# Nanobody substitutions against a streptococcal DUF1398 protein

The target is a DUF1398 domain-containing protein from Streptococcus.

Target sequence: MLNIIDIQKAHETFTGPDFPKLIQAFKEMGMVANTVSLEKGLVTYTDLVGDFVQQTGYQVHTLIALQADKEQAQADLKAHQSGQTTFPTFCEDMAKSGIAYWTIDLEAMTCTYYGQNDKAVMIENIQESNVIIKEKMICH

Starting nanobody, numbered sequentially along the chain: EVQLVESGGGLVQAGESLRLSCAASGSTFPTLILGWYRQPPGKQREGVAAIRSRGKATYAESVKGRFAISKANAKNTVYLQMNSLRPEDTAVYYCKVAGGQTLYWGQGTQVTVSS

Structure prediction before any mutation:
Amino acid sequence: MLNIIDIQKAHETFTGPDFPKLIQAFKEMGMVANTVSLEKGLVTYTDLVGDFVQQTGYQVHTLIALQADKEQAQADLKAHQSGQTTFPTFCEDMAKSGIAYWTIDLEAMTCTYYGQNDKAVMIENIQESNVIIKEKMICH
Amino acid sequence: EVQLVESGGGLVQAGESLRLSCAASGSTFPTLILGWYRQPPGKQREGVAAIRSRGKATYAESVKGRFAISKANAKNTVYLQMNSLRPEDTAVYYCKVAGGQTLYWGQGTQVTVSS
Repeated sequence: MLNIIDIQKAHETFTGPDFPKLIQAFKEMGMVANTVSLEKGLVTYTDLVGDFVQQTGYQVHTLIALQADKEQAQADLKAHQSGQTTFPTFCEDMAKSGIAYWTIDLEAMTCTYYGQNDKAVMIENIQESNVIIKEKMICH
Repeated sequence: EVQLVESGGGLVQAGESLRLSCAASGSTFPTLILGWYRQPPGKQREGVAAIRSRGKATYAESVKGRFAISKANAKNTVYLQMNSLRPEDTAVYYCKVAGGQTLYWGQGTQVTVSS
């Protein structure tokens, strides 16, 4: 069973260039995925048997668009990855573009962004050196 | 709305086999973990088996070596092959799908194993 305290401790311990160690620590806990939900304002951590542990995530003020705009979401993602926006602004931009949540799959090493209809809007491959993946795992 | 439908339950003799299946109705939705739980008479629901998106399976100790979980990747369908059934395997069997932020549960299918 996953434990929020252990997840937070690992996140605090493995900062910056230690992302590979963070990923390994999460896998050793038995984590297979995490989901940041803008529509629910929650972060969900999923274990090997499909049980959840949840914590409060960022609370968007923008209503999530009913239909996703893939081109705008991709542009906003690139702007964020280049350092042009803060994480709160990124979350608001995603909501405006119709992104309801995203899931990081630690076995596949992908981040998939979903609209309100549960359909994938865009998928990115995650590199362990990617600083942005850390904030996508814990939205606080 | 997504619905999970279990099938393959029934009444069997101890030592026999059954195969359960669970199919999702509706359009595709994200699936991270597919699994089976059971609720024996007068007991709490307990985990039986789970299979991850990349195919690795996990089993309750009481069913290891007797039960096998598998999935059909293109259909969001999960199977539970139950061999060497025992009276203590008698339960309502539930399909579970973890979709990242939502858990989906089936309605259940009865498995009864007589001595």

All structures and binding outcomes here are computational predictions, not measurements.

## Round 1: R52K, G100S, Y104F

With R52K, G100S and Y104F, predicted binding is much weaker. In the starting design, binder R52 in CDR2 lies against target L48 and forms a salt bridge with target E107. In CDR3, the G100 backbone hydrogen-bonds to target T35, and Y104 grazes target D118. The variant cannot be placed reliably, so its contacts offer no explanation, and it is dropped.

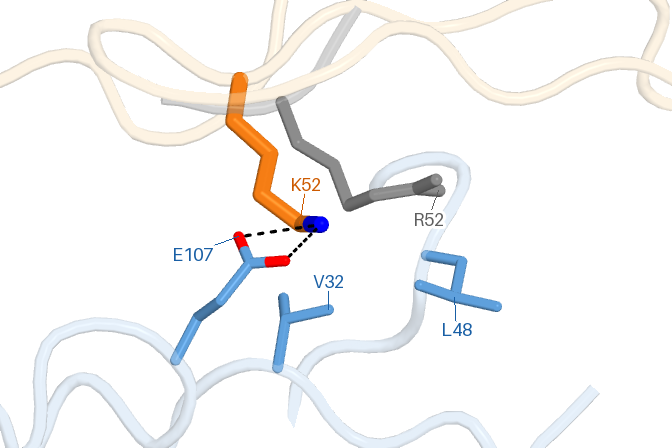
R52K near target V32, L48 and E107, with the old side chain gray, the new one orange and target residues blue. In every panel, a dashed line is a polar contact in that particular model; the description keeps to bonds found in a majority of the models.

## Round 2: A50G, K96L, L103Y

A50G, K96L and L103Y leave predicted affinity about level. Binder position 50 loosens its contact with target V49, and L96 gives up the lysine's hydrogen bond to target G50 and salt bridge with target D51. Y103 keeps target F52 while adding contact with T44 and a hydrogen bond to T46. The pose shifts, and new salt bridges from binder R45 to target D51 and binder R52 to target D105 may offset the losses. The starting design stays.

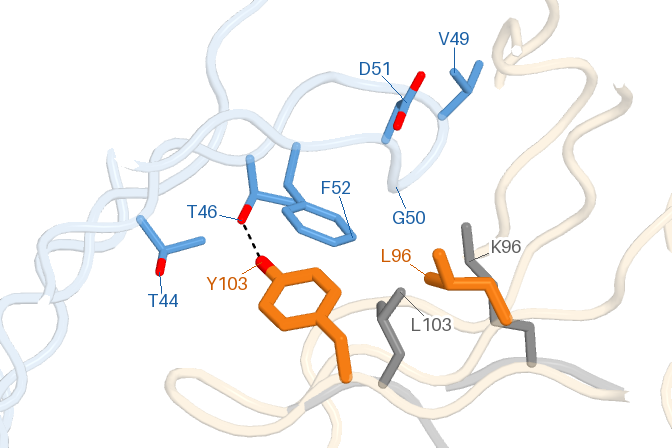
L103Y and K96L with target T44, T46, G50, D51 and F52.

## Round 3: P30R, G100I

Combining P30R and G100I brings a large predicted loss. Binder P30 in CDR1 had rested on target Y114, and G100 had bonded to target T35. Both replacements are bulkier, but without a dependable pose, crowding is only a guess. Neither is kept.

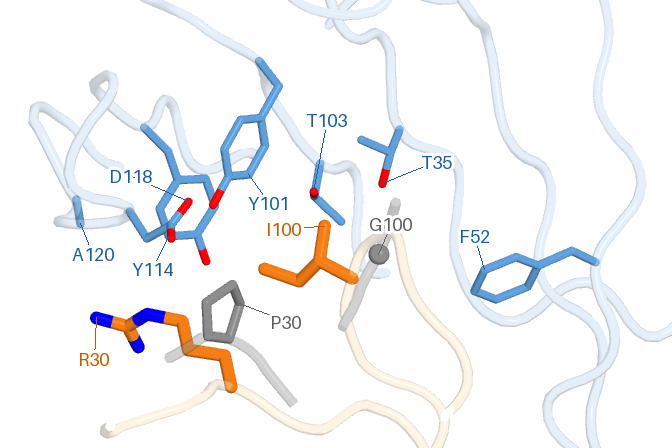
G100I and P30R near target T35, Y101, Y114 and D118.

## Round 4: R52L, S53P

The predicted effect of R52L with S53P is neutral. Binder L52 loses the salt bridge and target L48, but touches target V32 and E107, while position 53 remains peripheral. Binder T58 picks up target L48, and binder Y37 bonds to the target V49 backbone, perhaps compensating. The starting design remains the best so far.

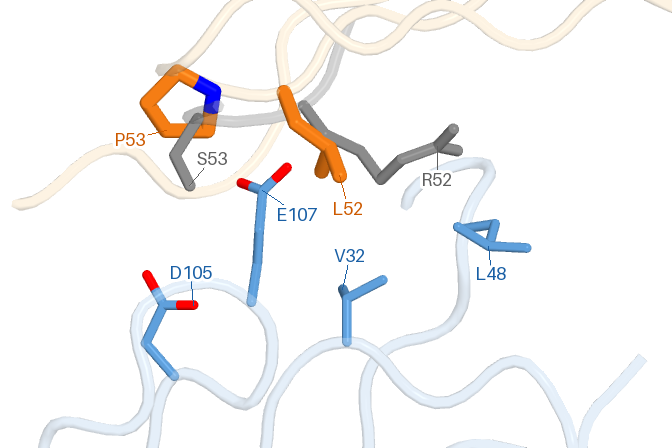
R52L and S53P beside target V32, L48, D105 and E107.

## Round 5: R54Y, K96N, G100L

Predicted affinity falls sharply with R54Y, K96N and G100L. They alter binder positions that contacted target E107, D51 and T35, respectively. Asparagine cannot reproduce the lysine's salt bridge, but no credible complex emerges to show which change matters. The set is discarded.

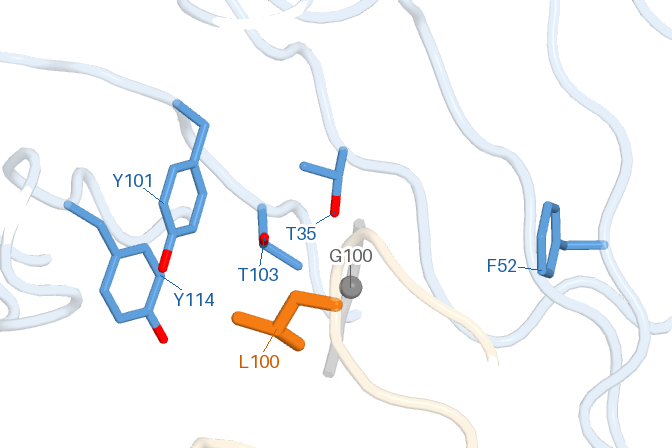
G100L among target T35, F52, Y101, T103 and Y114.

## Round 6: R54N, G100P

R54N and G100P are predicted to improve binding. Binder N54 hydrogen-bonds to target E107, which the arginine only leaned against. P100 retains the backbone bond to target T35 and adds ring contacts with target T35 and Y101. Proline may also stiffen CDR3 in a useful shape, though the credit cannot be divided. Both carry forward into the best design so far.

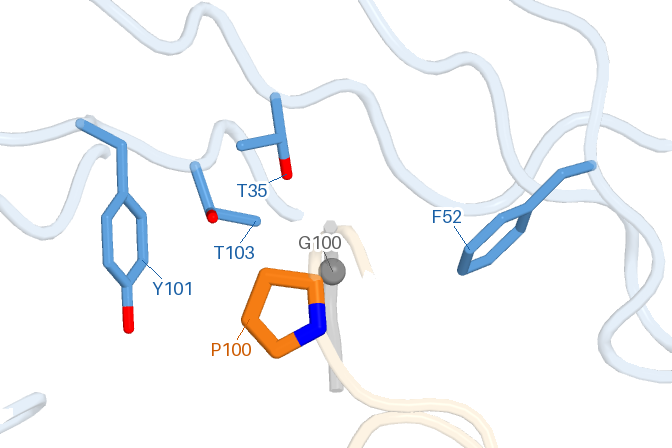
G100P with target T35, F52, Y101 and T103.

## Round 7: I33V, L103I

I33V and L103I give a predicted gain. Binder V33 in CDR1 still sits against target L48, V49 and G50, and I103 in CDR3 still meets target F52. Binder T58 loses target V49, and the contacts do not explain the improvement. Both substitutions are kept.

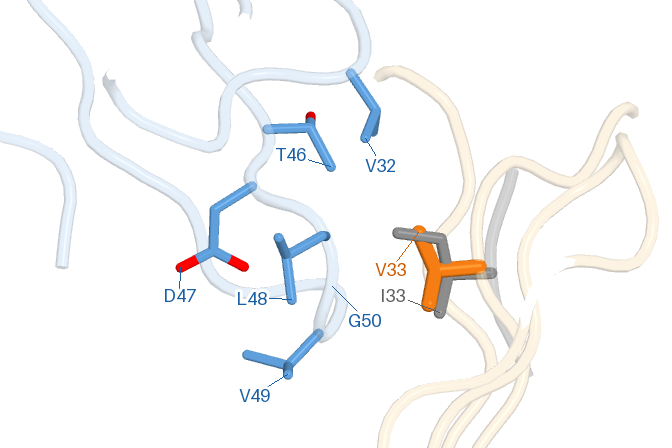
I33V beside target V32, L48, V49 and G50.

## Round 8: P30I, L32W, K56R

Predicted binding is far weaker after P30I, L32W and K56R. Binder I30 keeps target Y114 and adds D118, while position 56 stays clear of the target. W32 retains target A33 but trades T46 for T103 and D105, suggesting that the large ring sits poorly where leucine fitted on the target's strands. The round 7 design stands.

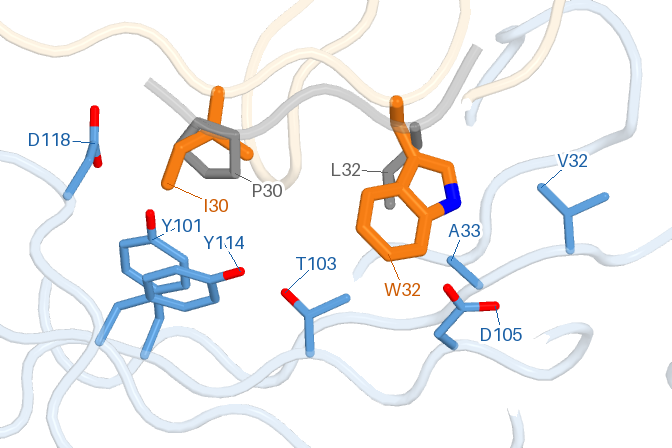
L32W and P30I near target A33, T103, D105, Y114 and D118.

## Round 9: P30N, K56T

The pair P30N and K56T has a negative predicted effect. Binder N30 keeps target Y114 and adds hydrogen bonds to target Y101 and the D118 backbone. Position 56 has no lasting contact before or after. The new bonds may not repay the cost of removing water from asparagine or losing proline's rigidity. Neither change is adopted.

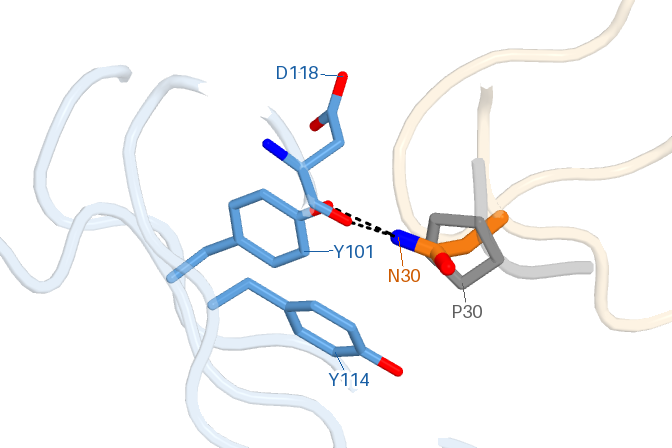
P30N with target Y101, Y114 and D118.

## Round 10: K56R, P100N

K56R with P100N lowers predicted affinity. Binder R56 does not engage the target. N100 preserves the proline's contacts and adds a hydrogen bond to target T103, but binder Q101 loses its bond to target E39. A more flexible loop may hold that neighbor less well. The round 7 design is retained.

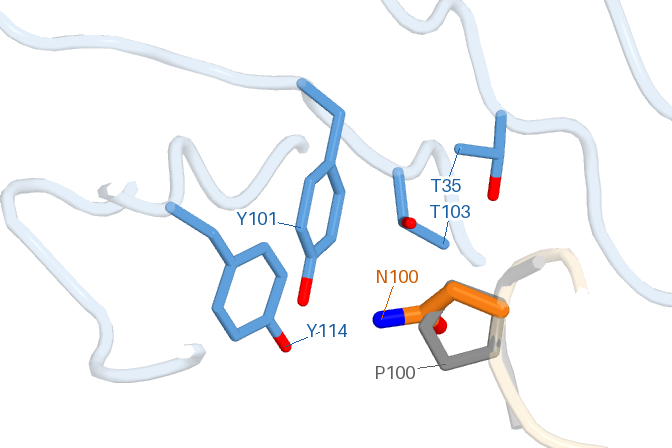
P100N among target T35, Y101, T103 and Y114.

## Round 11: T28K, L32F, R52Y

T28K, L32F and R52Y are predicted to impair binding severely. Binder T28 had no regular partner, whereas L32 met target A33 and T46, and R52 met target V32, L48 and E107. Aromatic rings may fit these sites poorly, but the variant's placement is too uncertain to tell. It is set aside.

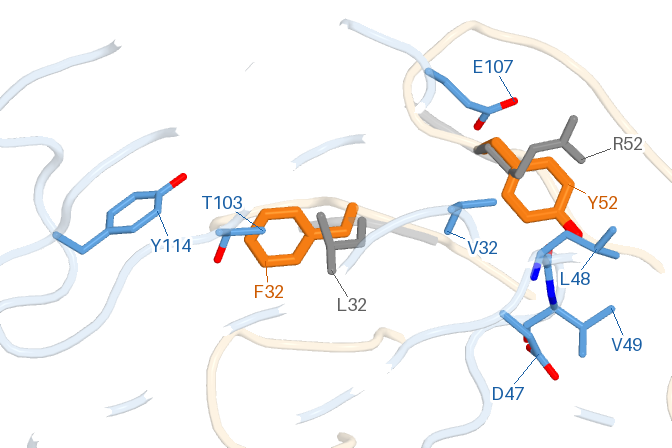
R52Y and L32F, laid onto the earlier design's pose, near target V32, L48, T103 and E107.

## Round 12: G99K, T102I, I103V

Predicted binding is essentially unchanged by G99K, T102I and I103V. In CDR3, K99 gains a salt bridge with target D118, I102 loses faint contacts with target K40 and F52, and V103 keeps target F52. Binder P100 loses its backbone bond to target T35, possibly cancelling the benefit. These changes are not carried forward.

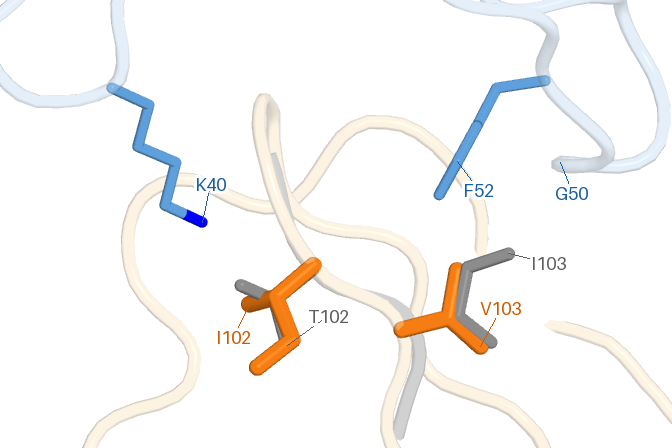
I103V and T102I near target K40, G50 and F52.

## Round 13: K56T, Q101L

A predicted loss follows K56T and Q101L. Binder position 56 again makes no lasting contact. Q101 had hydrogen-bonded to target S37 and E39, whereas leucine can only rest against target T35, S37 and Y101. The bond from binder Y37 to target D51 also disappears. This polar patch probably prefers an amide, and the round 7 design stays.

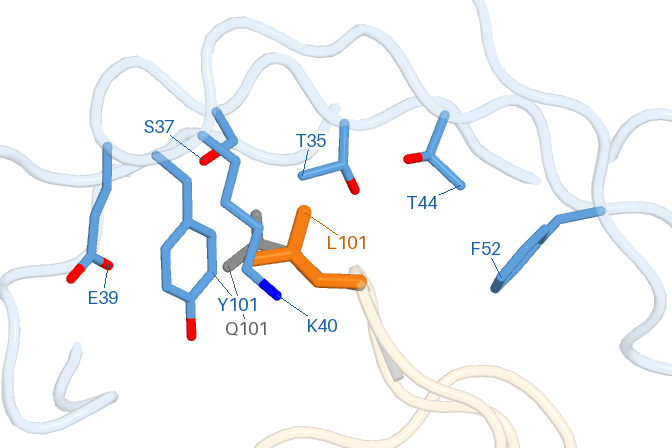
Q101L with target T35, S37, E39, K40 and Y101.

## Round 14: V33A, R52W, N54T

With V33A, R52W and N54T, predicted affinity falls steeply. Binder A33 only brushes target G50, leaving L48 and V49. W52 lies against target V32, T46 and L48, but neither it nor T54 bonds to target E107. Binder L32 also loses target A33 and T46. A new salt bridge from binder K56 to target E107 apparently cannot compensate, and the variant is dropped.

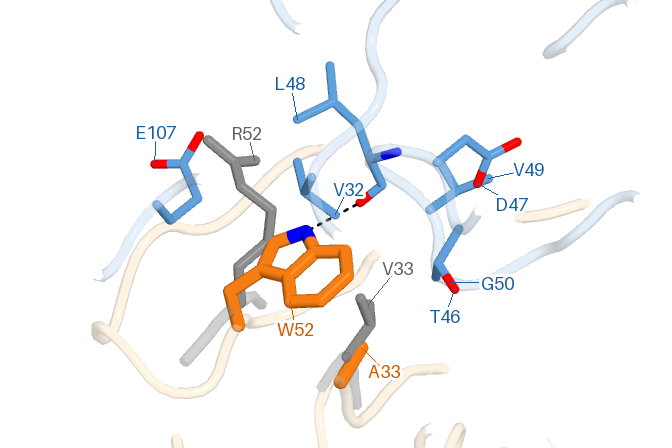
R52W and V33A near target V32, T46, L48, V49, G50 and E107.

## Round 15: L32Q, A50G

L32Q and A50G weaken predicted binding. Binder Q32 hydrogen-bonds to target T46 but gives up leucine's close fit against target A33 and T46. Binder G50 lacks the methyl group that touched target V49. Lost nonpolar contact is a plausible cause, and neither change is kept.

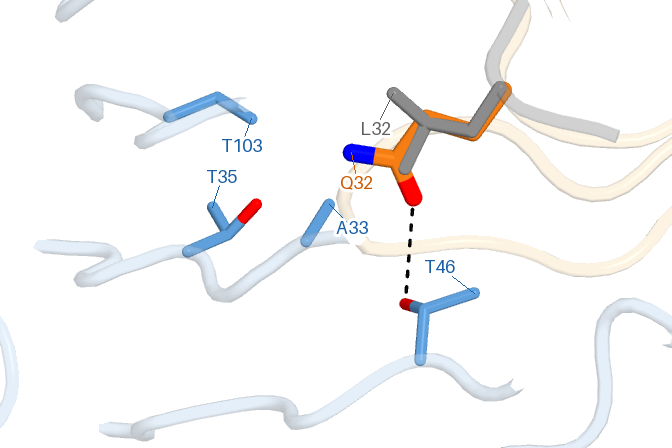
L32Q beside target A33, T35, T46 and T103.

## Round 16: V33T, R52L

The predicted effect of V33T and R52L is strongly negative. Binder T33 retains only target G50, and L52 loses target L48 and the E107 salt bridge. Binder A50 and T58 also release target V49 and L48, respectively. R52L was tolerated in round 4, so suspicion falls on threonine's hydroxyl beside this hydrophobic loop, although the background differs. The round 7 design stands.

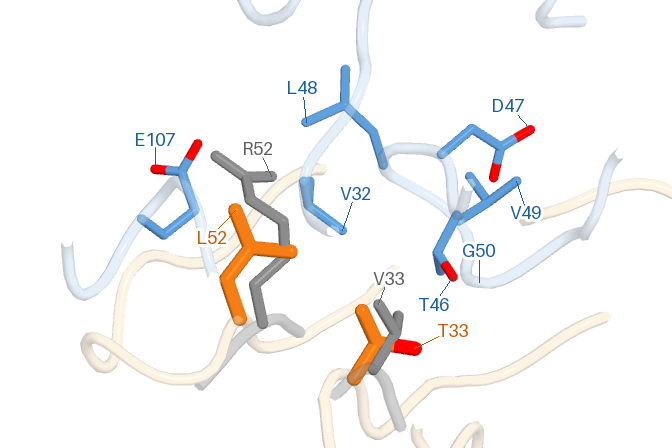
V33T and R52L with target V32, L48, V49, G50 and E107.

## Round 17: R52T, N54G, T102V

R52T, N54G and T102V make predicted binding stronger. Binder T52 keeps target L48 and replaces the E107 salt bridge with a hydrogen bond, while G54 bonds to target E107 through its backbone. V102 remains marginal. Binder K56 takes over target L48 from T58, and binder Y37 loses its bond to target D51. Smaller residues may let CDR2 settle around the glutamate, though no substitution is isolated. All three are kept.

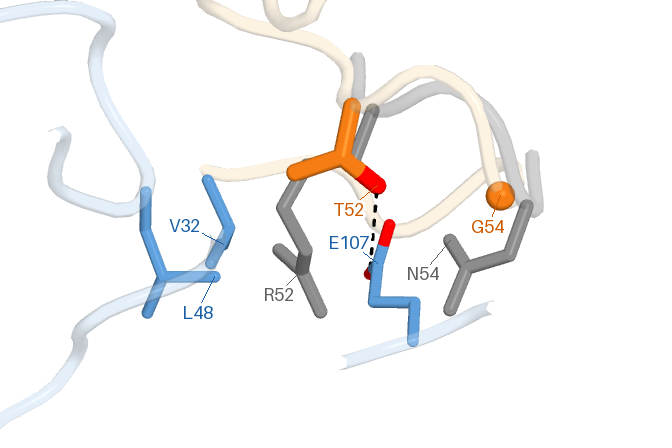
R52T and N54G beside target V32, L48 and E107.

## What this target wants

The best design overall comes from round 17. It carries I33V, R52T, N54G, G100P, T102V and L103I, and its predicted binding is much stronger than at the start, with a confidently modelled interface.

Final sequence: EVQLVESGGGLVQAGESLRLSCAASGSTFPTLVLGWYRQPPGKQREGVAAITSGGKATYAESVKGRFAISKANAKNTVYLQMNSLRPEDTAVYYCKVAGPQVIYWGQGTQVTVSS

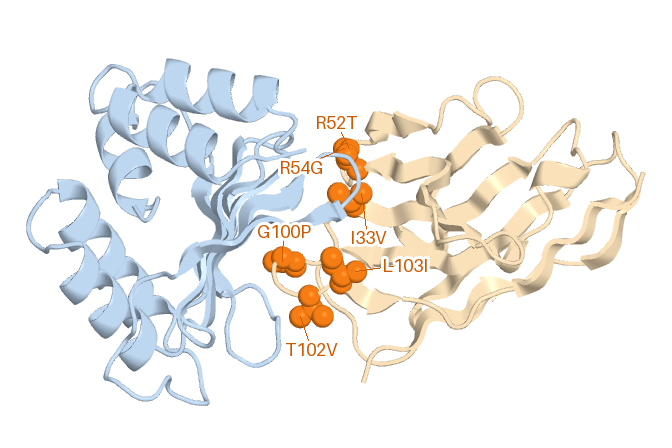
The final complex, with the target pale blue, the binder pale orange and side chains that differ from the start as orange spheres.

The predictions favor modestly sized nonpolar binder residues: L32 on target A33 and T46, V33 and A50 at the target L48–G50 stretch, and I103 on target F52. They also favor binder P30 against target Y114, and P100 against target T35 and Y101.

Polar partners complete the modelled interface. Binder T52 and the G54 backbone bond to target E107, with no positive charge needed at either position. Binder Q101 bonds to target S37 and E39, and K96 pairs with target D51, although one variant without that lysine holds level.

Because substitutions come in groups, the warnings are inferences. The predictions disfavor aromatic rings at binder 32 and 52, polar residues at 32 and 33, alanine at 33, leucine at 101, and replacing either interface proline. Extra hydrogen bonds alone do not ensure a predicted gain.